The target is 1-acyl-sn-glycerol-3-phosphate acyltransferase from an Omnitrophica bacterium, possibly a single domain of it, and the binder is a 93-residue minibinder.

Target sequence: MLYKIYSAIAYFISRNLFKIGLLVFFKYRVTGRENIPKKGPFIMASNHVSYMDPPAIGAASRKRLYFISSEHLCKNRLLAFWYKSVGCLIIKREESDHSMMKKILHYLKEGKPIAIFPEGTRSEDGAIKEPLSGAGFIALKSQAPVIPCFVKGTEKALPRGAKAFKKSGVTVYVGSPIDPKDFKFEGKKKDSYRLFSKKIMNCIAQIGKRYGD

Starting binder sequence: SSDDEAAKKAELKMLKRILKTLKFNRRLTKFMKKNQPDWKEYADEELAKGIINKKEAKDLKQYGKDLNLHIPSALLIIKIFIKAARKKIKALQ

The two are predicted to dock like this:
């Protein structure tokens, strides 16, 4: 009883402080927030240019999002406490891609929303990489709606290799949902996964082109 | 221009709401500081009653340690944010 009450209060305080910090120090803005479902499983799919991207995306969502993170982040208890407080729940990385995808599908089956980066890694030069079939596989297998978004400014706020935040504007642009039910493909399943991953990546890129640099 | 004045007015409204929220968070954080149980003692009692097992008692004691770090950090952050918000409000008026 007492643990649940105090943990709920701590979460409320920490989430409010984090959102206020984003607003005050990073001029945090979200467009298209209404496109993010309030219930059920969904997949937030975003570009990835900074370690600040998961917190920025998590702050946009009303539901707590699950992110795949390194073992190092999970071992720092104070940082993990704060990370949870801003709506970023951590899925411990599995050794194999197969085990990781099975785990993600399990979370989605339980109604838990997840966030993924379809590129698989942070972009180093801003070029669009060839999409990984993993995002399409997860979306088509789970039948969860995909919410494409583009994060702008986190690369300036926390550049690669930096240990401290820099003052910069951070915006999350949320696009229209991509419903796997509307995706019709006749052919090999392997090709459908890759094609749907490409569709997700193209939507993210279009958002970036419209609102980005 | 009118667009600049509208943006300035919207920012001022947002900052005032932020300040109100920060003051509420400060009150709530101080409430937690004053009224939280001794988490070690609480965990030992729950273990003795058989309500939780040894692993759960250890986790609850660790939660208490983490919360005791969180509370002063939150109060410090709230103090800094209130100062920054007031400064920005003054600059816009």
């Amino acid at each position: 009883m007492l643990y649940k009450i105090y943990s709920a209060i701590a979460y409320f305080i920490s989430r409010n402080l984090f959102k206020i910090g984003l607003l005050v120090f990073f001029k945090y803005r979200v467009t298209g927030r209404e496109n993010i479902p309030k219930k059920g499983p969904f997949i937030m799919a975003s570009n990835h240019v900074s370690y600040m991207d998961p917190p920025a995306i998590g702050a946009a969502s009303r539901k707590r999002l699950y992110f795949i993170s390194s073992e190092h982040l999970c071992k720092n208890r104070l940082l993990a406490f704060w990370y949870k407080s801003v709506g970023c729940l951590i899925i411990k990385r599995e050794e194999s891609d197969h085990s990781m995808m099975k785990k993600i599908l399990h979370y989605l089956k339980e109604g838990k929303p997840i966030a993924i980066f379809p590129e698989g890694t942070r972009s180093e030069d801003g070029a669009i990489k060839e999409p990984l079939s993993g995002a399409g596989f997860i979306a088509l297998k789970s039948q969860a709606p995909v919410i494409p978004c583009f994060v702008k400014g986190t690369e300036k706020a926390l550049p690669r290799g930096a240990k401290a935040f820099k003052k910069s504007g951070v915006t999350v642009y949320v696009g229209s949902p991509i419903d796997p039910k509307d995706f019709k493909f006749e052919g090999k399943k392997k090709d459908s996964y890759r094609l749907f991953s490409k569709k997700i990546m193209n939507c993210i890129a279009q958002i970036g082109k419209r609102y980005g640099d | 221009s009118s667009d600049d004045e509208a943006a300035k007015k919207a920012e001022l409204k947002m900052l005032k709401r932020i300040l109100k929220t920060l003051k509420f968070n400060r009150r709530l954080t101080k409430f937690m500081k004053k009224n939280q149980p001794d988490w070690k003692e609480y965990a030992d009692e729950e273990l003795a009653k058989g309500i939780i097992n040894k692993k759960e008692a250890k986790d609850l004691k660790q939660y208490g340690k983490d919360l005791n770090l969180h509370i002063p950090s939150a109060l410090l952050i709230i103090k800094i944010f209130i100062k920054a918000a007031r400064k920005k409000i003054k600059a816009l008026q």

Structures and binding outcomes alike are model outputs here; none of them has been measured.

The first mutant is P37E/K88E, and it is predicted to destabilize the complex strongly. In the parent sequence, Pro37 sits in the loop after helix 1 and rests against the target's Tyr6, while Lys88, near the end of helix 3, uses its side chain to hydrogen-bond to the backbone of the target's Val24. With both glutamates in place the model finds no placement it trusts, so the new contacts can't be read. Reversing the charge at 88 may well be harmful, but the pair doesn't separate the two positions.

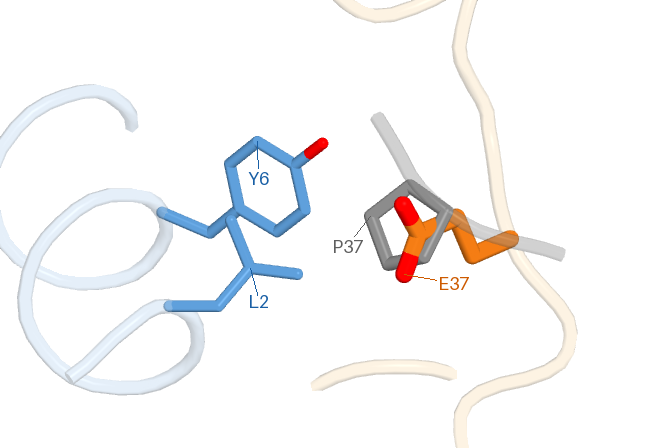
P37E in close-up, with the old side chain in gray, the new one in orange and the target's Leu2 and Tyr6 in blue. In every panel, a dashed line is a polar contact in that particular model; the discussion ignores those that don't recur across predictions.

Next comes Q36H/A74Q, again on the starting sequence, and it is predicted to destabilize the complex. Gln36, in the same loop, makes a hydrogen bond through its backbone to the target's Tyr6 and also packs against that ring; His36 keeps the packing but loses the bond. On helix 3, Ala74 only grazes the target's Leu17, whereas Gln74 packs against it and hydrogen-bonds to Ser14. The binder's Trp39 also lets go of the target's Leu2. The gains at 74 evidently don't make up for the rest, though which replacement does the damage stays open.

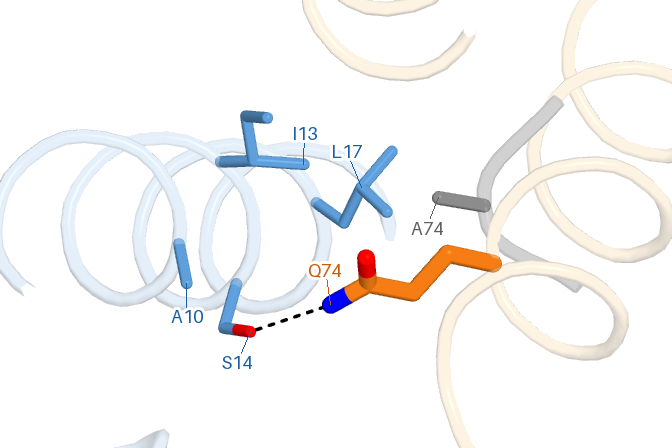
A74Q in close-up, with the target's Ala10, Ile13, Ser14 and Leu17.

The triple mutant L22I/L28Y/F81I is predicted to destabilize the complex strongly. All three parent residues are hydrophobic and face hydrophobic parts of the target: Leu22 meets Ile20, Leu28 sits among Ile9, Phe12 and Ile13, and the binder's Phe81 on helix 3 covers Leu17, Ile20, Gly21 and Phe25. The model offers no reliable arrangement for the replacements. Changing side-chain shape at several packed positions at once is a plausible cause, but no single one can be blamed.

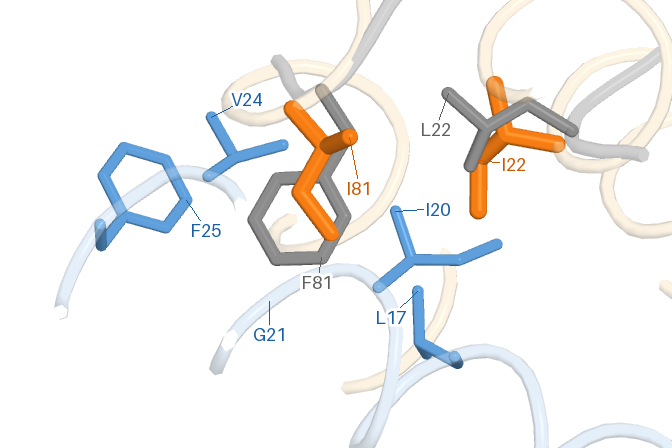
F81I and L22I in close-up, with the target's Leu17, Ile20, Gly21, Val24 and Phe25.

I78V is a single replacement on helix 3, and it is predicted to destabilize the complex. Ile78 packs against the target's Leu17, and so does Val78. The listed losses lie elsewhere: Met32 leaves the target's Ala10, Gln36 gives up its backbone hydrogen bond to Tyr6, and the binder's Phe81 no longer touches Ile20. This spot may be sensitive to small changes in side-chain shape.

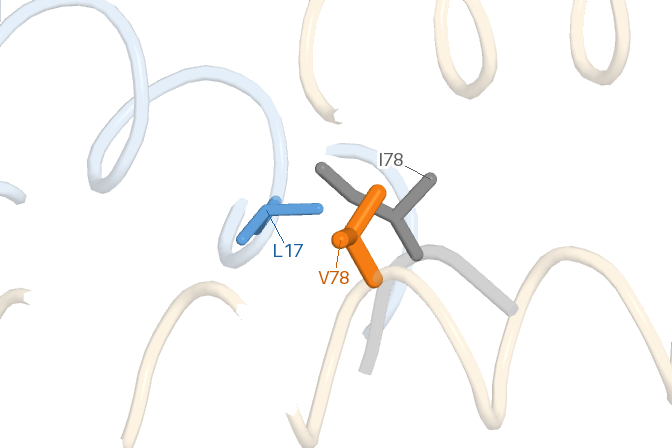
I78V in close-up, with the target's Leu17.

The same position is tried again as I78L, and this mutant too is predicted to destabilize the complex. Leu78 still packs against the target's Leu17, and the only listed loss is Thr21's contact with Ile20. Leucine is the same size as isoleucine and merely branches differently, so lost bulk can't be the whole story at 78. The contacts themselves don't explain the result.

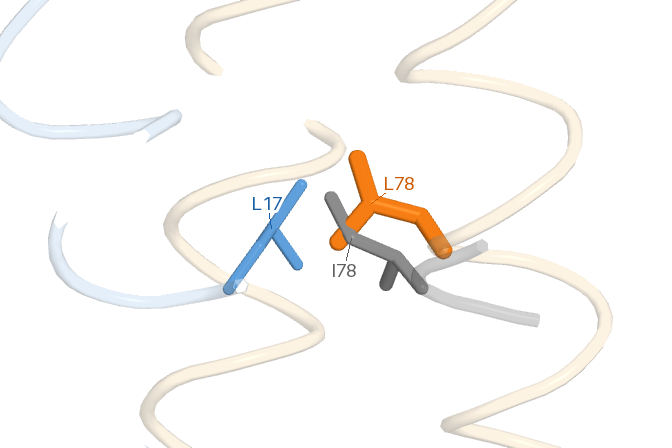
I78L in close-up, with the target's Leu17.

F81N/K88M is predicted to leave the stability of the complex about where it was, so the starting sequence remains the parent. Asn81 comes only loosely near the target's Ile20, Gly21 and Phe25, where the phenylalanine packed firmly, and it no longer reaches Leu17. Met88 lies close to Val24 but lacks the lysine's hydrogen bond to its backbone. Such visible losses would suggest a penalty, and the contacts don't show why there is none; the two replacements may offset each other.

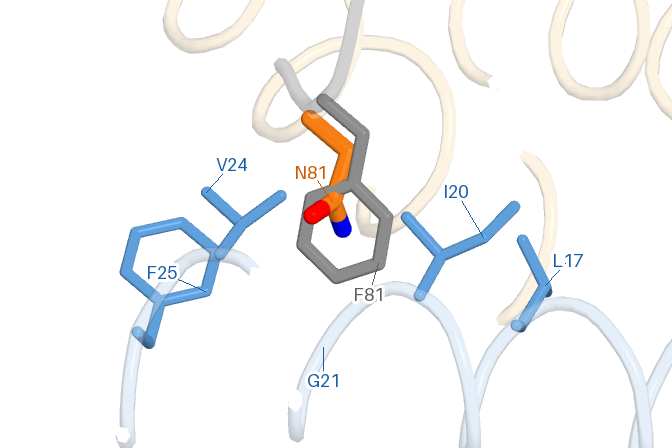
F81N in close-up, with the target's Leu17, Ile20, Gly21, Val24 and Phe25.

L22F/Q62L is predicted to destabilize the complex strongly. Leu22 on helix 1 packs against the target's Ile20, and Gln62 on helix 3 lies along the target's Arg77. Neither new side chain can be placed with confidence. Phenylalanine may simply be too large for the space at 22, while leucine at 62 gives a charged arginine a nonpolar neighbor; the pair leaves their shares unresolved.

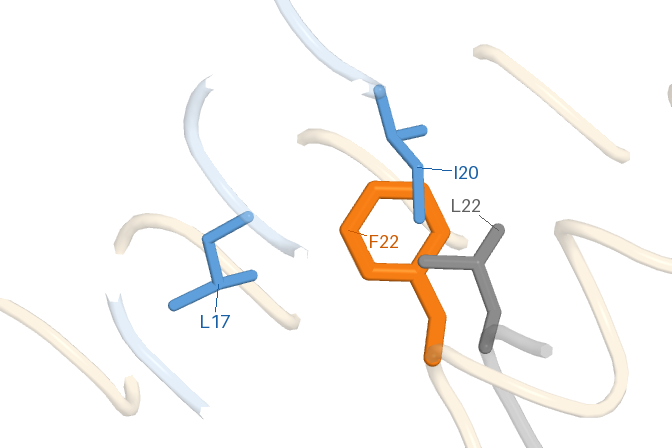
L22F in close-up, with the target's Leu17 and Ile20.

In L28E/P37S, a loop replacement joins one in the middle of helix 1, and the mutant is predicted to destabilize the complex. Glu28 still touches the target's Ile9 but loses Phe12 and Ile13, and Ser37 has no lasting contact where Pro37 packed against Tyr6. Gln36 loses both its packing on Tyr6 and its backbone hydrogen bond to it, and Met32 loses Ala10. In return, Asn25 hydrogen-bonds to the target's Asn16, and Phe31 packs against Tyr6 and Ile9. A charged side chain probably suits the greasy surroundings of position 28 poorly, though P37S may contribute.

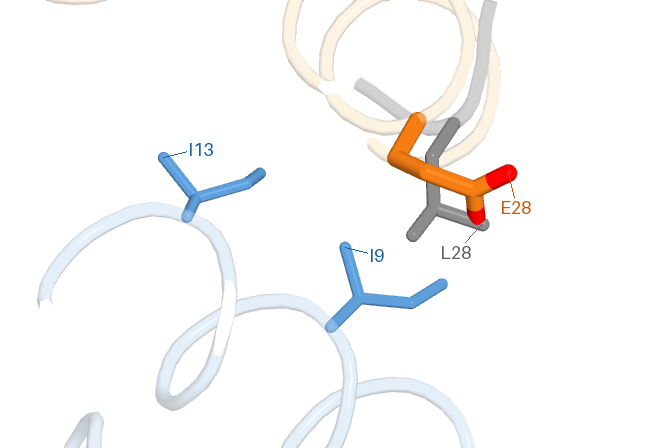
L28E in close-up, with the old binder laid onto the new pose and the target's Ile9 and Ile13 drawn.

Y63L/F81K is predicted to destabilize the complex strongly. Tyr63, near the start of helix 3, packs against the target's Tyr3 and Ser7 and hydrogen-bonds through its side chain to the backbone of Ser7. The binder's Phe81 covers Leu17, Ile20, Gly21 and Phe25. The model gives no dependable pose for either replacement. Leucine has no hydroxyl and so can't replace the tyrosine's hydrogen bond, which may be part of the cost, but F81K is changed alongside it.

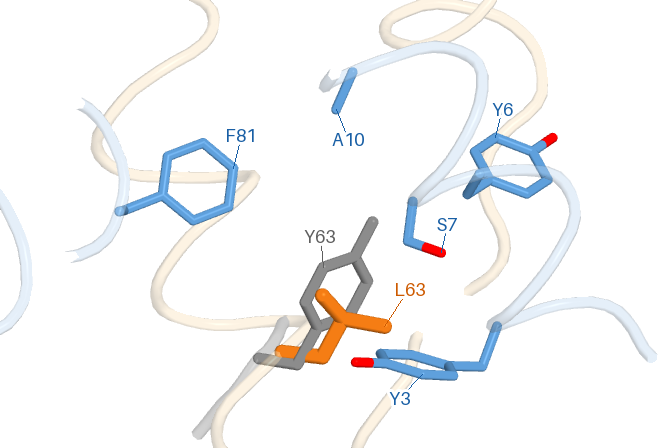
Y63L in close-up, with the variant laid onto the earlier design's pose and the target's Tyr3, Tyr6, Ser7, Ala10 and Phe81 drawn.

T29F, a lone replacement on helix 1, is predicted to destabilize the complex strongly. Thr29 only skims the target's Ile13, so little direct contact is at stake. The mutant has no trustworthy pose, which means the cause can't be seen, but phenylalanine is much bulkier than threonine and may not fit between the partners.

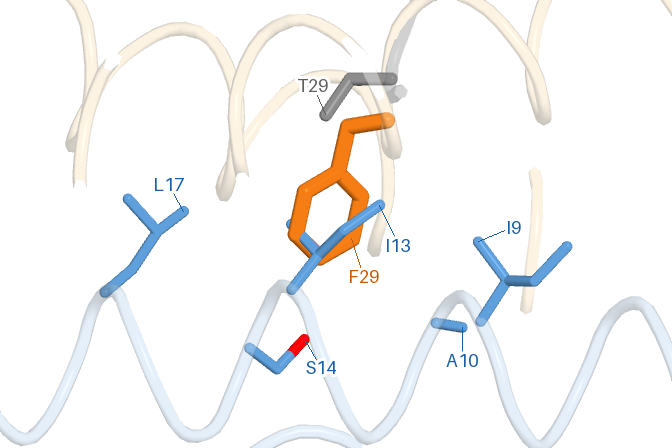
T29F in close-up, with the variant laid onto the earlier design's pose and the target's Ile9, Ala10, Ile13, Ser14 and Leu17 drawn.

A85V, toward the end of helix 3, is predicted to stabilize the complex. Ala85 has no lasting contact with the target, while Val85 packs against Val24. The larger nonpolar side chain probably helps by covering another nonpolar one. This mutant becomes the parent sequence, and Val85 is carried forward.

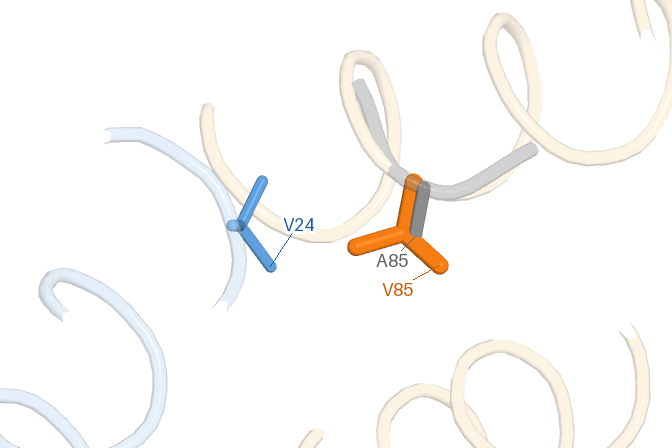
A85V in close-up, with the target's Val24.

F31W/H70F, built on that parent, is predicted to stabilize the complex. Phe31 on helix 1 makes no settled contact, while Trp31 packs against the target's Tyr6 and Ile9. On helix 3, His70 touches only the target's Phe81, whereas Phe70 reaches Ala10, Ile13, Phe81 and Trp82. Tyr63 shifts as well, losing its packing on Ser7 but gaining Tyr6 and the target's Phe81; Thr21 gains Asn16 and Met32 loses Ala10. A nonpolar ring probably suits the surroundings of 70 better than histidine, but the two replacements arrive together. Both are carried forward.

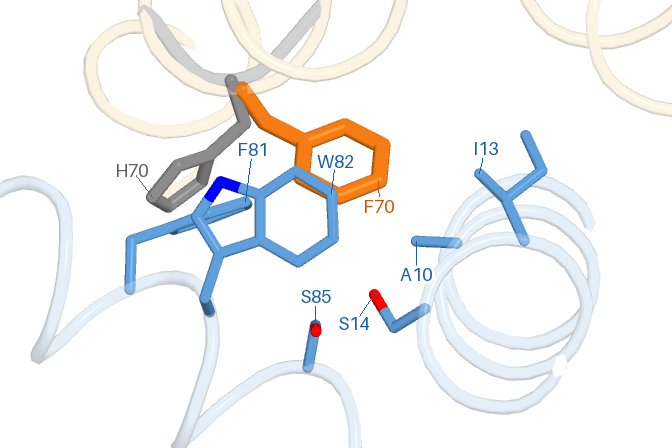
H70F in close-up, with the old binder laid onto the new pose and the target's Ala10, Ile13, Ser14, Phe81, Trp82 and Ser85 drawn.

W31G/F70Y/I82M revisits both of those positions, and it is predicted to stabilize the complex. Gly31 gives up the tryptophan's contacts with Tyr6 and Ile9, and position 82 has no lasting target contact before or after. Tyr70 keeps its packing on Ala10, Phe81 and Trp82, loses Ile13, and adds side-chain hydrogen bonds to Ser14 and to the backbone of Ala10. Gln62 also gains packing on Arg77. The tyrosine's hydroxyl, which phenylalanine lacks, is the likeliest source of the gain, though no variant isolates it. All three replacements enter the parent sequence.

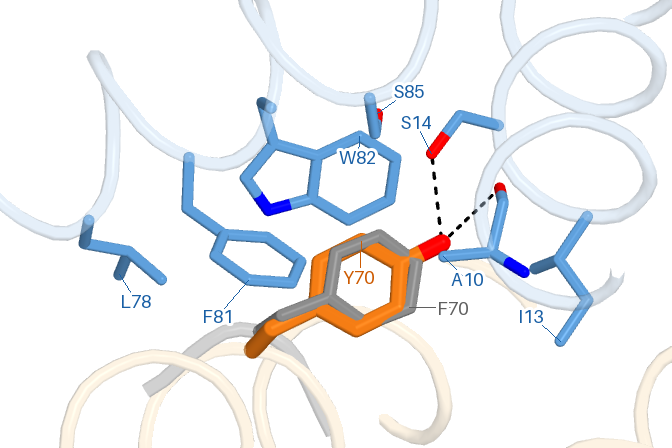
F70Y in close-up, with the target's Ala10, Ile13, Ser14, Leu78, Phe81, Trp82 and Ser85.

Y63F/Y70W is predicted to destabilize the complex. Phe63 packs against Tyr3, Tyr6 and Ser7 but loses the target's Phe81 and the side-chain hydrogen bond to the backbone of Ser7. Trp70 keeps the hydrogen bond to Ser14 and gains Ile13, yet loses the one to the backbone of Ala10. Farther off, Met32 gains Ala10, while Thr21 loses Asn16, Leu67 loses Phe81, and Tyr42 loses its side-chain hydrogen bond to the backbone of Leu2. Fewer hydrogen bonds could account for the drop, without showing which replacement matters more.

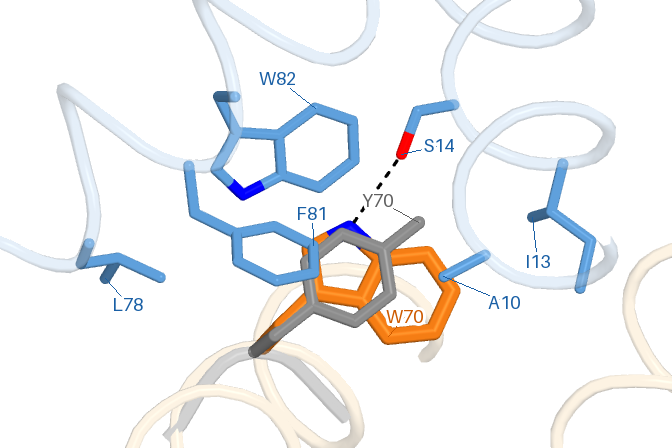
Y70W in close-up, with the target's Ala10, Ile13, Ser14, Leu78, Phe81 and Trp82.

F24D/L60I/A74W is predicted to destabilize the complex. Phe24 on helix 1 packs against the target's Phe12, and Asp24 has no steady partner there. Ile60 still packs against Tyr3, as the leucine did. Trp74 trades Trp82 for Ala10, Ile13 and Leu17. Tyr63 gains a side-chain hydrogen bond to the backbone of Tyr6, but Leu28 loses Ile13, Gln62 loses Arg77, and Leu67 loses Phe81. A charged aspartate facing an aromatic ring is a likely weakness, though the other two replacements can't be cleared.

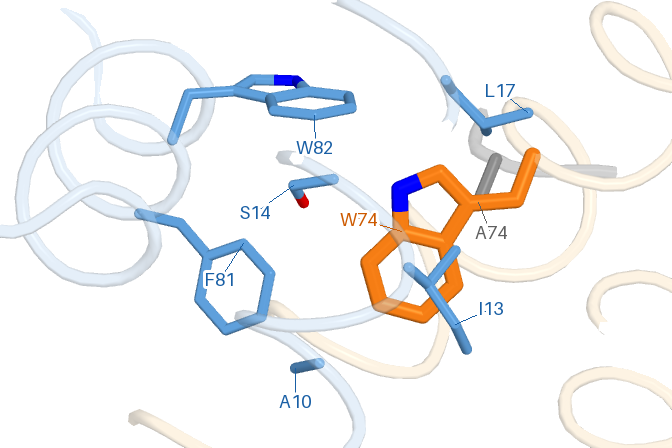
A74W in close-up, with the target's Ala10, Ile13, Ser14, Leu17, Phe81 and Trp82.

The last mutant, N25L/Y70F/S73T, is predicted to destabilize the complex. Asn25 packs against Ile13 and hydrogen-bonds to Asn16; Leu25 drops the bond but packs against Phe12, Ile13, Asn16 and Leu17. Phe70 regains Ile13 but loses Trp82 and both of the tyrosine's hydrogen bonds. Ser73 packs against Leu78 and hydrogen-bonds to Trp82, and Thr73 does neither. Met32 gains Ala10, and Leu67 swaps Phe81 for Tyr6, while Thr21 loses Asn16 and Tyr42 its bond to Leu2. Added greasy contact apparently doesn't repay the lost polar ones, though the three replacements can't be told apart.

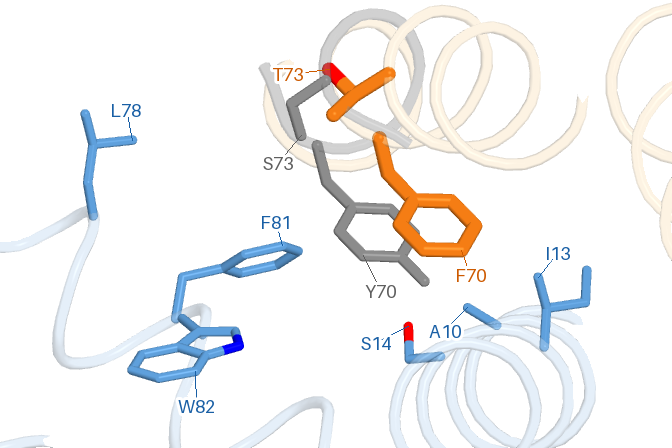
Y70F and S73T in close-up, with the target's Ala10, Ile13, Ser14, Leu78, Phe81 and Trp82.

The best design overall is therefore W31G/F70Y/I82M on the A85V background. Relative to the starting sequence it carries F31G/H70Y/I82M/A85V, and it is predicted to stabilize the complex strongly.

Final binder sequence: SSDDEAAKKAELKMLKRILKTLKFNRRLTKGMKKNQPDWKEYADEELAKGIINKKEAKDLKQYGKDLNLYIPSALLIIKIFMKAVRKKIKALQ

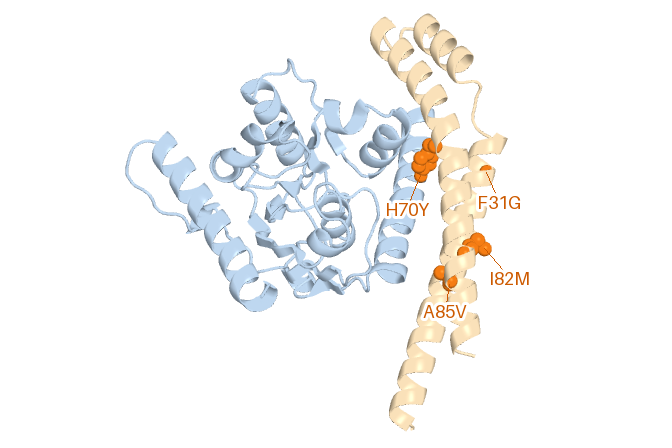
The whole final complex, with the target in pale blue, the binder in pale orange and the side chains that differ from the start as orange spheres.

What this target presents is a largely greasy helical surface with a few polar openings, and the predictions favor a binder that respects both. Helix 1 supplies nonpolar side chains at 18, 22, 24, 28 and 32. Every mutant altering 22, 24 or 28 is predicted to be worse, always with other changes present, so keeping Leu22, Phe24 and Leu28 is the cautious choice. Position 29 tells its own story: phenylalanine is to be avoided there.

On helix 3, Ile78 is best left alone, since both close relatives fare worse by themselves, and Val85 is a clear gain over alanine. Position 70 seems to want an aromatic ring that also forms hydrogen bonds, and tyrosine fits best, although its rivals were always tested in company. Tyr63 looks similar, with the same caveat. Polar side chains also appear useful at 25, 62 and 73, near Asn16, Arg77 and Trp82. In the loop, Gln36 and Pro37 are safer kept, for the sake of Tyr6.

Some positions stay ambiguous. Phe81 makes wide contact, yet asparagine there, paired with K88M, costs nothing overall, while isoleucine and lysine appear only in mutants that fare much worse. Position 31 improves in company first as tryptophan and then as glycine, so its contacts don't seem decisive. What the predictions most consistently disfavor is charge placed against the greasy surface, bulk where there may be no room, and hydrogen bonds given up for a little more nonpolar contact.